# A minibinder at the strand surface of an IS200/IS605 family transposase

One phenylalanine, on a strand of an IS200/IS605 family transposase, lies at the heart of the site examined here. The starting design, a 93-residue minibinder, gathers side chains from a strand, a loop and a helix around this target residue. All structures and binding effects described here, however plausible, are computed rather than measured.

Target sequence: MENEKYTHKKGIVYLNQYHIVFCPKYRRKVLVGDIERDLKRIFEEVAKEHDVQIKAMEIMPDHVHLFISFDPRQHLHKIIQAFKGKSSRILREKYPSLKSRLPSLWTRSYFCCTVGYISEEAVKQYIENQKNV

Starting binder: MSEEELEKVKKRLEEIAKEVVKEFIEAKKIPVGPDDSGDVTIRKKVAGVPLEFPFNREDEDFSLEDFKFLAREFLDIVLEGFRRGEFDEIRKQ

Structure prediction before any mutation:
Amino acid sequence: MENEKYTHKKGIVYLNQYHIVFCPKYRRKVLVGDIERDLKRIFEEVAKEHDVQIKAMEIMPDHVHLFISFDPRQHLHKIIQAFKGKSSRILREKYPSLKSRLPSLWTRSYFCCTVGYISEEAVKQYIENQKNV
Amino acid sequence: MSEEELEKVKKRLEEIAKEVVKEFIEAKKIPVGPDDSGDVTIRKKVAGVPLEFPFNREDEDFSLEDFKFLAREFLDIVLEGFRRGEFDEIRKQ
């Protein structure tokens, strides 16, 4: 239970979760070996910096799947930009092959679906059940 | 989710896969004008779950084949989410 992510006075509970996929430019199969390991570390660092919970992360050679949860007051697009931007900068600096093979690491696009909800009724019910915080 | 309901979801996702490809192709034919960023978001829904497929019409580095591949991977993740019950709350609202 993530009590610190919920308000309890008004019985408001927010669950804000997304499945997100995106890929390197030209769908190059570059996310392997040391690059894959470093990418996982960088994503974990970005998540910590932005108070994002990574519920699942799958890195395939040519695409990424992130299942993330965060406070609904944050904007999904800005969070994804943080993941993409930091990883692109660090990895292209560390691995010259990424800089010489790709003009930037990631496509601009990402696809998403929400798993999270917001029903005012369900939020109130959940918070009432959590009256210890 | 019943096997019958899951089969309906699977069929709808198969339809979505075809629809978004057609919509991507058609969107790419429309010239980007002066007041137009070129950004498009294809929005679909399956059993109450919203899906978003954003792209930019002028992005030459994101081809039709890239879109088709990423859409397929994404829809497989969505189907697995239905199988695991991940969307049960959002479906009831």

The phenylalanine is target F111. The binder's second strand runs alongside target residues S109 to T114, its second helix covers target V21, F111 and C113, and the intervening loop reaches target K25 and Y26. Each variant is made from, and compared with, the parent sequence, meaning the best design so far.

## 1. I90V

I90V renders the binder neither more nor less potent in predicted binding. In the binder's terminal loop, I90 only grazes target T114, V115 and G116, whereas the smaller valine rests against target V115 and Y117. The closer contact brings no evident benefit, and the parent sequence keeps I90.

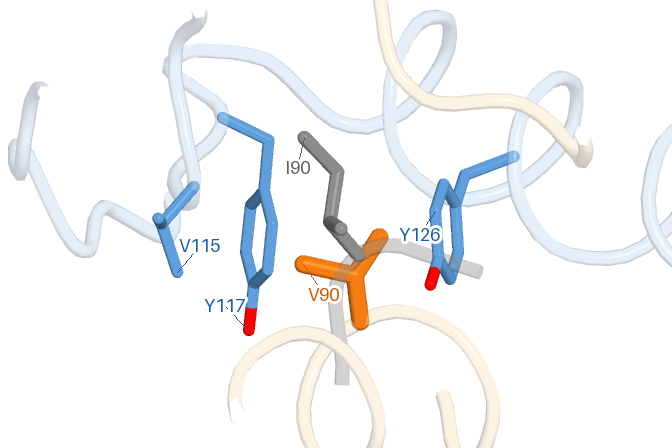
I90V near target V115, Y117 and Y126, with the old side chain in gray overlaid on the new pose, the new one in orange and target residues in blue. The close-ups each come from a single predicted structure, whose polar contacts are dashed; the text follows the consensus of the predictions, so the two can differ.

## 2. L70I

The takeaway for L70I is that predicted binding deteriorates. L70, in the binder's second helix, nestles among target V21, F22, C23 and F111. Isoleucine exchanges the F22 contact for one with target R27, and binder A71 now meets target F111. Because both side chains are hydrophobic and equal in size, the position of the branch probably matters. L70 stays.

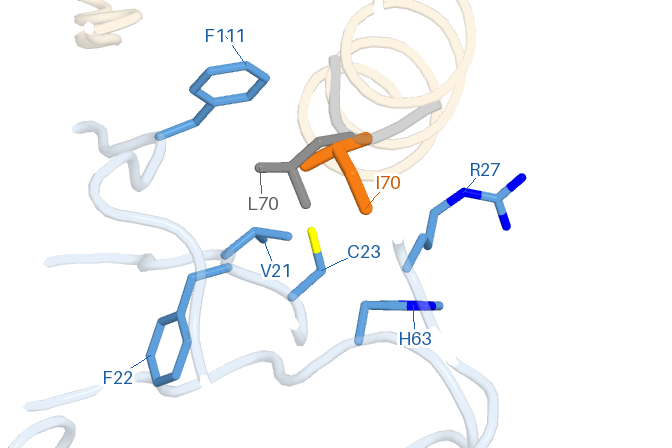
L70I among target V21, F22, C23, R27 and F111.

## 3. L70K

The binder bearing L70K is predicted to underperform the parent sequence. Lysine still touches target C23 and F111 and adds hydrogen bonds to target T107 and S109, but leaves V21 and F22. Those bonds apparently cannot repay the loss of leucine's fit and the placement of a charge in hydrophobic surroundings. The mutation is dropped.

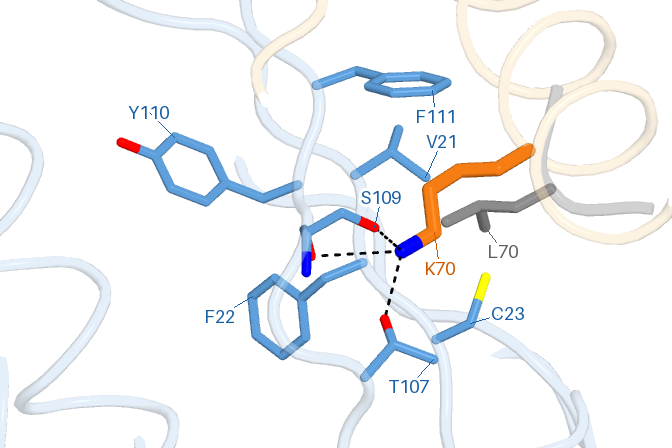
L70K with target V21, F22, C23, T107, S109 and F111.

## 4. F55Y and F67Y

Swapping in F55Y and F67Y is expected to leave binding about as strong as before. Either ring at binder strand position 55 skims target S109, and either ring at helix position 67 leans on target F111. Elsewhere, binder E89 gains contact with target L15, while binder D61 loses its hydrogen bond to target Y26. The two added hydroxyls seem tolerated but find no bonding partner on the target, and neither is kept.

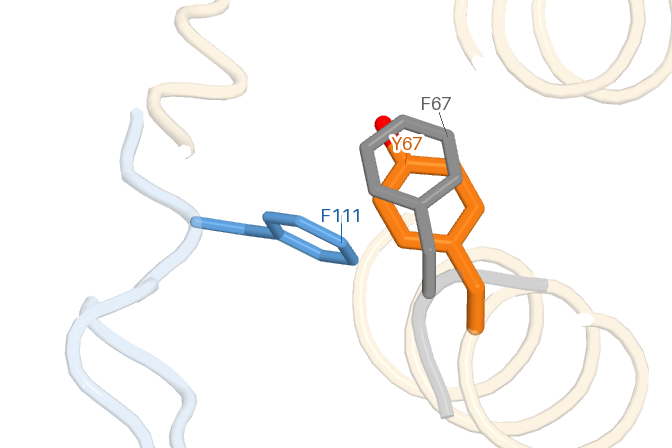
Binder mutation F67Y beside target F111.

## 5. F74W

For F74W, predicted binding is lower. On the binder's second helix, tryptophan touches the same target residues as phenylalanine: V21, F111, C112 and C113. Binder D59 gains contact with target R108, and binder Q93 loses target Y117. These contacts do not clearly explain the decline, though the larger ring may fit less comfortably. F74 is retained.

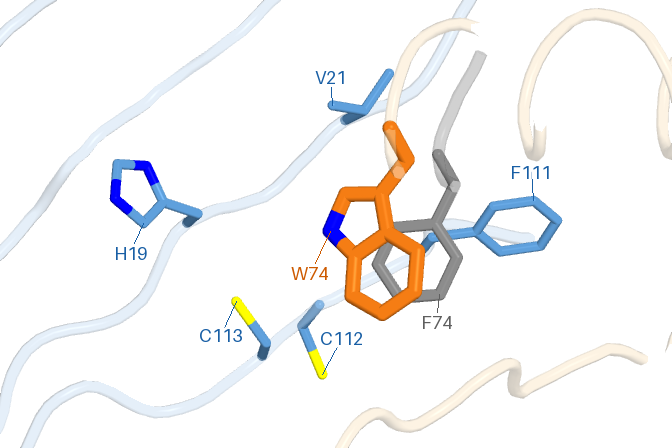
F74W with target H19, V21, F111, C112 and C113.

## 6. E86D and F87L

Relative to the parent sequence, the computed outcome for E86D with F87L is a loss. In the binder's terminal loop, E86 hydrogen-bonds to target H19 and lies against target F67, while the shorter aspartate holds no lasting contact. Binder F87 covers target C113 and V115, whereas leucine meets target I118 instead. Either change could be responsible, and both are discarded.

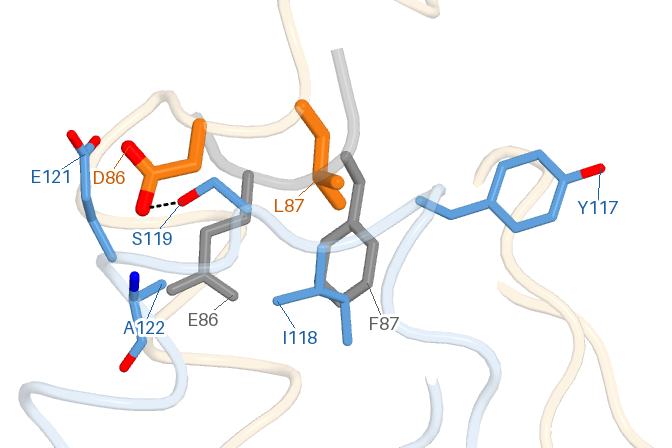
E86D and F87L near target Y117, I118 and S119, with the old binder overlaid on the new pose.

## 7. E86G

E86G renders the binder less potent in the prediction. Glycine gives up the hydrogen bond to target H19 and the contact with target F67, and merely brushes target V115. In this parent sequence, glutamate's reach appears useful, although glycine may also loosen the loop. E86 remains.

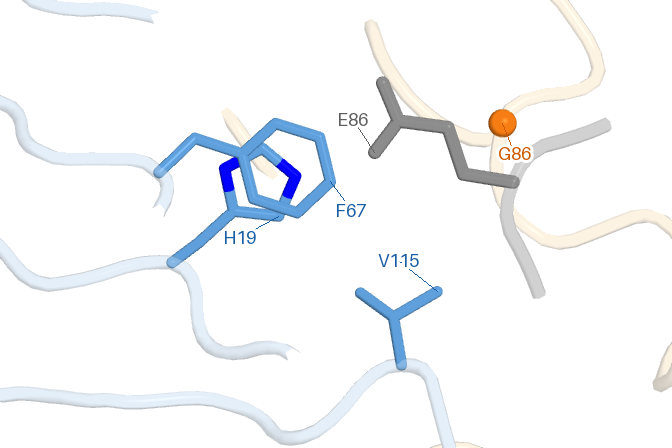
E86G with target H19, F67 and V115.

## 8. F69W and L70Y

The verdict on F69W with L70Y is that predicted binding deteriorates sharply. In the parent helix, F69 lies against target R27, D62 and H63, next to L70 in its hydrophobic patch. The variant cannot be placed reliably on the target, so its contacts are unknown. Enlarging two adjacent side chains may crowd the interface. Neither mutation is kept.

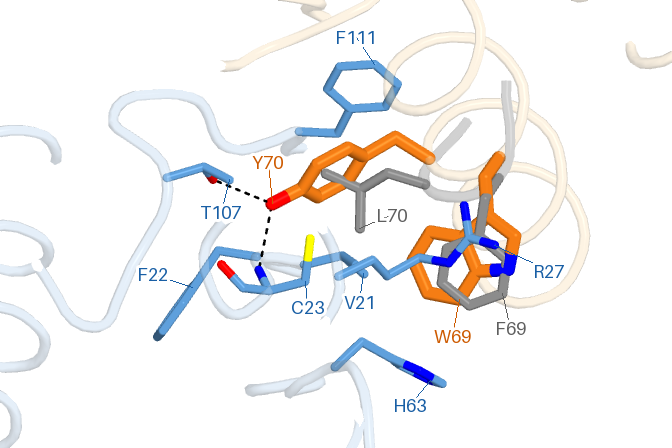
F69W and L70Y with target V21, C23, R27, H63 and F111.

## 9. D66H and E73A

The binder bearing D66H and E73A falls short of the parent sequence in modelled binding. Both positions belong to its second helix. D66 skims target Y26 and R27, while histidine presses against both and against target C23. Alanine, meanwhile, nearly abandons the contact E73 makes with target H63. The cost cannot be assigned to either mutation alone, and the parent sequence stands.

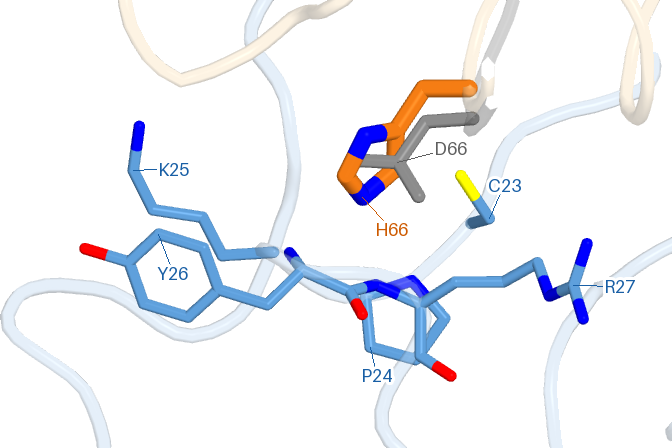
D66H beside target C23, Y26 and R27.

## 10. E73K and F87I

Swapping in E73K and F87I is predicted to give a stronger binder. Lysine keeps the helix in contact with target H63, and isoleucine holds target C113 and V115 while adding H19. Binder F69 trades target H63 for C23, binder E86 loses its hydrogen bond to target H19, and binder Q93 leaves target Y117.

A positive charge may suit the neighborhood of target D62, or isoleucine may fit the strand surface better, but the two effects are not separated. Both mutations enter the parent sequence.

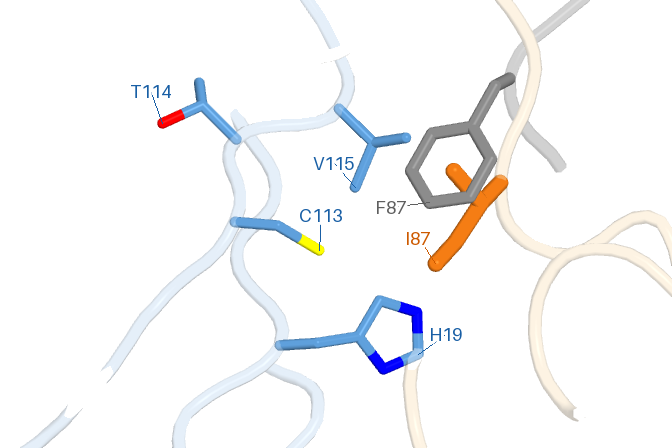
F87I with target H19, C113, T114 and V115.

## 11. F53I and N56V

For F53I with N56V, computed binding is far lower. On the binder's second strand, F53 rests against target F111 and N56 lightly touches target R108. The variant has no dependable binding geometry to compare. Loss of the contact between aromatic rings is a plausible cause, though N56V may contribute. Both mutations are set aside.

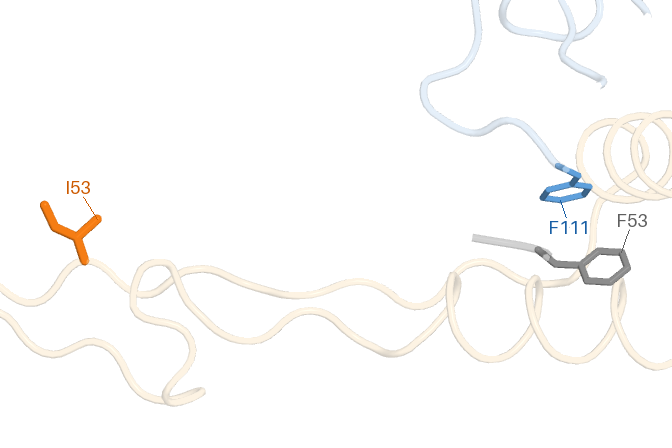
F53I beside target F111, with the variant overlaid on the parent's pose.

## 12. A71D

Against the parent sequence, the predicted outcome for A71D is a large loss. A71, on the binder's second helix, just reaches target F111, and with aspartate the binder's placement becomes uncertain. A carboxylate is probably costly beside this hydrophobic cluster, or it may disturb the binder's own fold. A71 stays.

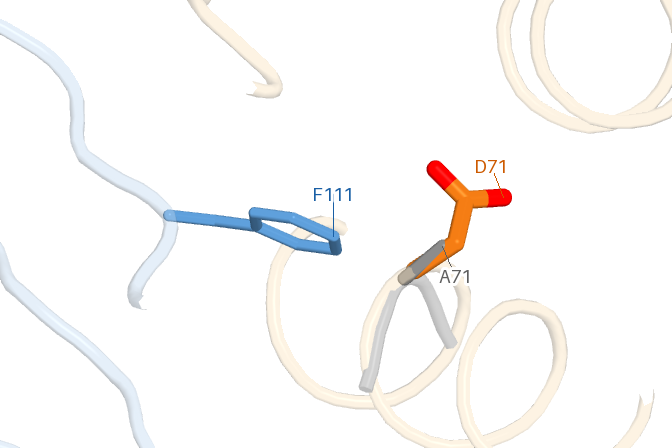
A71D beside target F111, with the variant overlaid on the parent's pose.

## 13. P54K

P54K renders the binder more potent in predicted binding. In its second strand, P54 touches target Y110 and F111 and makes a backbone hydrogen bond to target S109. Lysine keeps only Y110 as a partner, but bonds with it backbone to backbone. Proline lacks an amide hydrogen, so the gain plausibly reflects better strand pairing more than the new charge.

Binder D59 also gains a hydrogen bond to the backbone of target R108, and binder D66 meets target R27. Binder F69 loses target C23, and binder E86 loses target F67. P54K is carried forward.

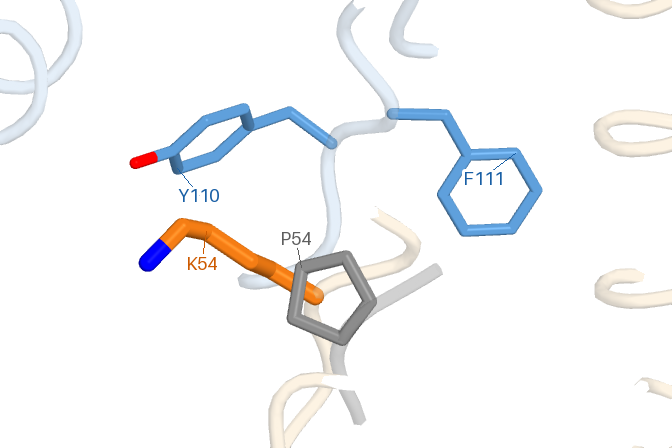
P54K alongside target Y110 and F111.

## 14. L70F

The takeaway for L70F is that modelled binding weakens. Phenylalanine preserves all of leucine's contacts and adds target S109 and Y110, but farther along the helix binder V78 loses target C113. The ring may keep the helix from seating properly, again suggesting that shape governs this position. L70 is retained.

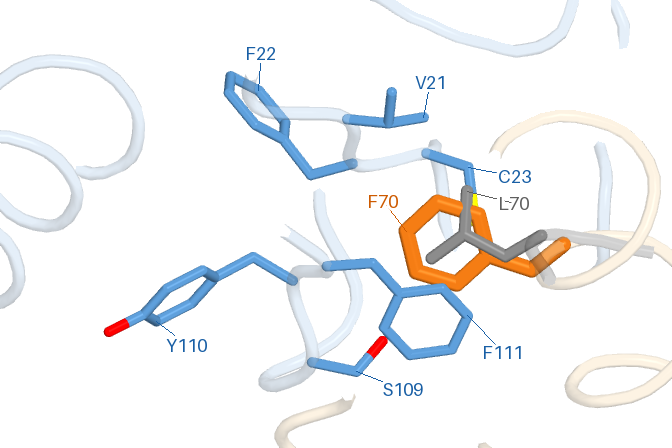
L70F among target V21, F22, C23, S109, Y110 and F111.

## 15. L51W and L70Y

The binder bearing L51W and L70Y is predicted to trail the parent sequence by a wide margin. On the binder strand, tryptophan keeps leucine's contact with target C113. Tyrosine exchanges target F22 for Y110 and hydrogen-bonds to the backbone of target C23.

The whole binder shifts. Its V49 reaches target Y117 and its D59 bonds to target S109, but its P50 and E52 lose their packing against target T114 and C112, and its K54 loses the backbone bond to target Y110. The added bulk seems to disrupt strand pairing. Neither mutation is kept.

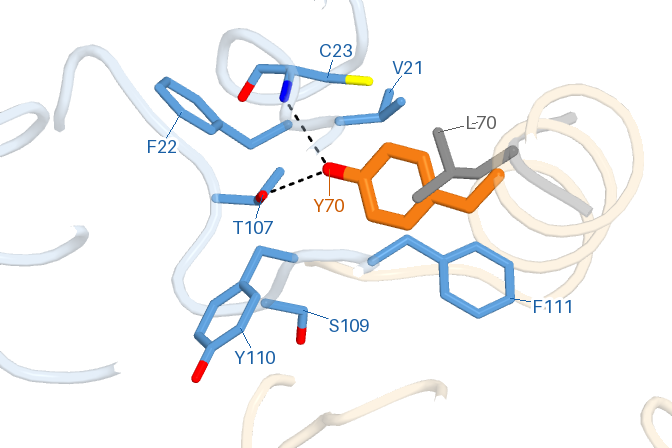
L70Y with target V21, F22, C23, Y110 and F111, with the old binder overlaid on the new pose.

## 16. Q93R

Swapping in Q93R is expected to leave an equally good binder. Its last residue, Q93, touches target Q125 in the current parent sequence, whereas arginine only grazes target S119. The chain end probably contributes little, and Q93 remains.

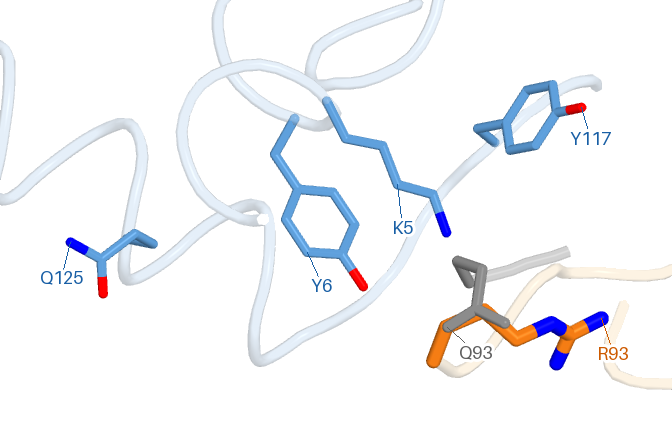
Q93R with target K5, Y6, Y117 and Q125.

## 17. N56E and F62Q

For N56E with F62Q, predicted binding is much lower. Glutamate on the binder strand keeps asparagine's contact with target R108 and adds a salt bridge. In the binder loop, glutamine replaces the packing of F62 against target T107 and S109 with a hydrogen bond to S109. The new polar interactions may be poor compensation for the ring, although neither mutation is tested alone. Both are dropped.

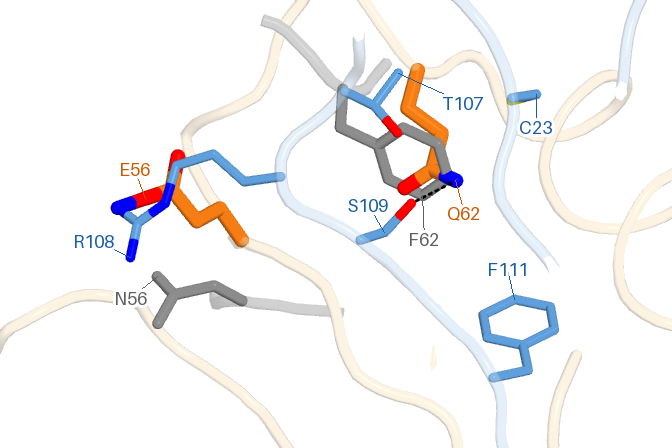
N56E and F62Q with target C23, T107, R108, S109 and F111.

## 18. D61G

Compared with the parent sequence, the computed outcome for D61G is a gain. In the binder loop, D61 lies against target K25 and Y26, forming a salt bridge with the first and a hydrogen bond with the second. Glycine replaces all of this with a bond between its own backbone and that of target Y26. Its conformational freedom probably lets the loop approach with less strain. D61G joins the parent sequence.

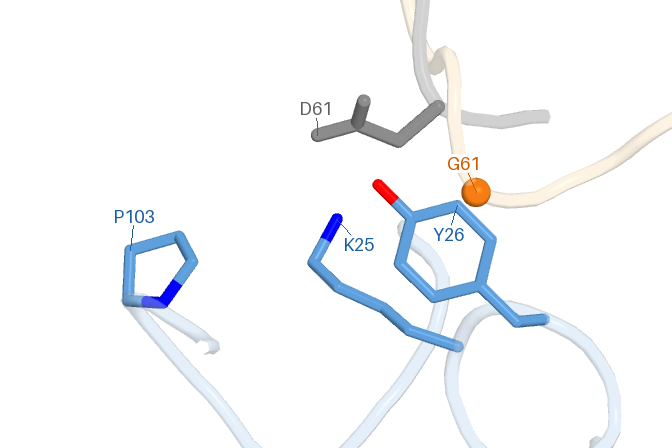
D61G with target K25, Y26 and P103.

## 19. D88W

D88W leaves the binder's predicted potency essentially unchanged. D88, in the binder's terminal loop, has no persistent target contact, and tryptophan only brushes target V115. Binder P50 also loses target T114. The large ring apparently finds little surface to cover, and D88 stays.

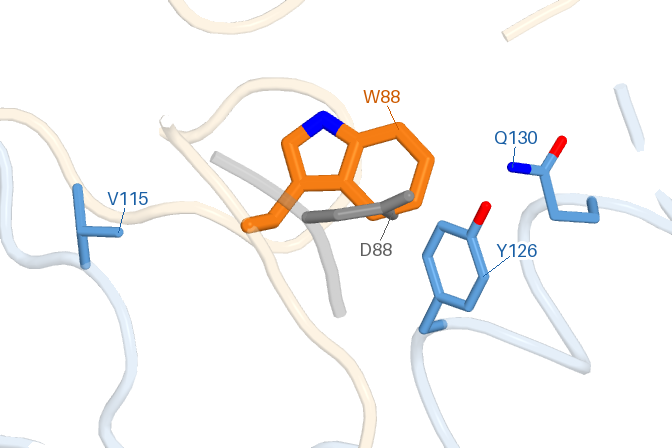
D88W near target V115, Y126 and Q130, with the old binder overlaid on the new pose.

## The resulting design

The best design overall is variant 18, which carries P54K, D61G, E73K and F87I and is predicted to bind far better than the starting binder.

Final sequence: MSEEELEKVKKRLEEIAKEVVKEFIEAKKIPVGPDDSGDVTIRKKVAGVPLEFKFNREDEGFSLEDFKFLARKFLDIVLEGFRRGEIDEIRKQ

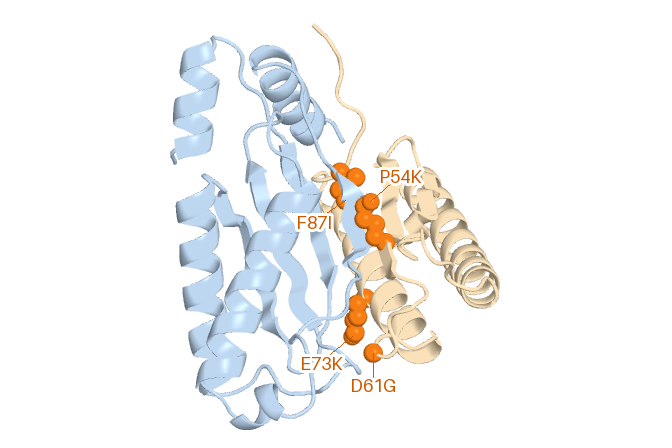
The final complex, with the target in pale blue, the binder in pale orange and side chains that differ from the start as orange spheres.

## What this target wants from a binder

The predictions favor a closely fitted hydrophobic surface over target V21, C23, F111 and C113. On the binder helix, this means leucine at 70 over isoleucine, lysine or phenylalanine, phenylalanine at 74 over tryptophan, and alanine at 71 over aspartate. Binder F53, F62 and F69 also appear worth preserving, though the evidence comes only from paired mutations.

Around this core, the predictions favor backbone hydrogen bonds. Lysine in place of proline at binder position 54 pairs with target Y110, extending the pairing of binder E52 with target C112, and glycine at 61 bonds to target Y26. Binder K73 and I87 are favored as a pair, and glutamate is preferred to glycine at 86 in the starting background. The substitutions tried at binder positions 88, 90 and 93 make little difference. The changes to avoid are extra bulk or charge in the hydrophobic core, even when they create new contacts.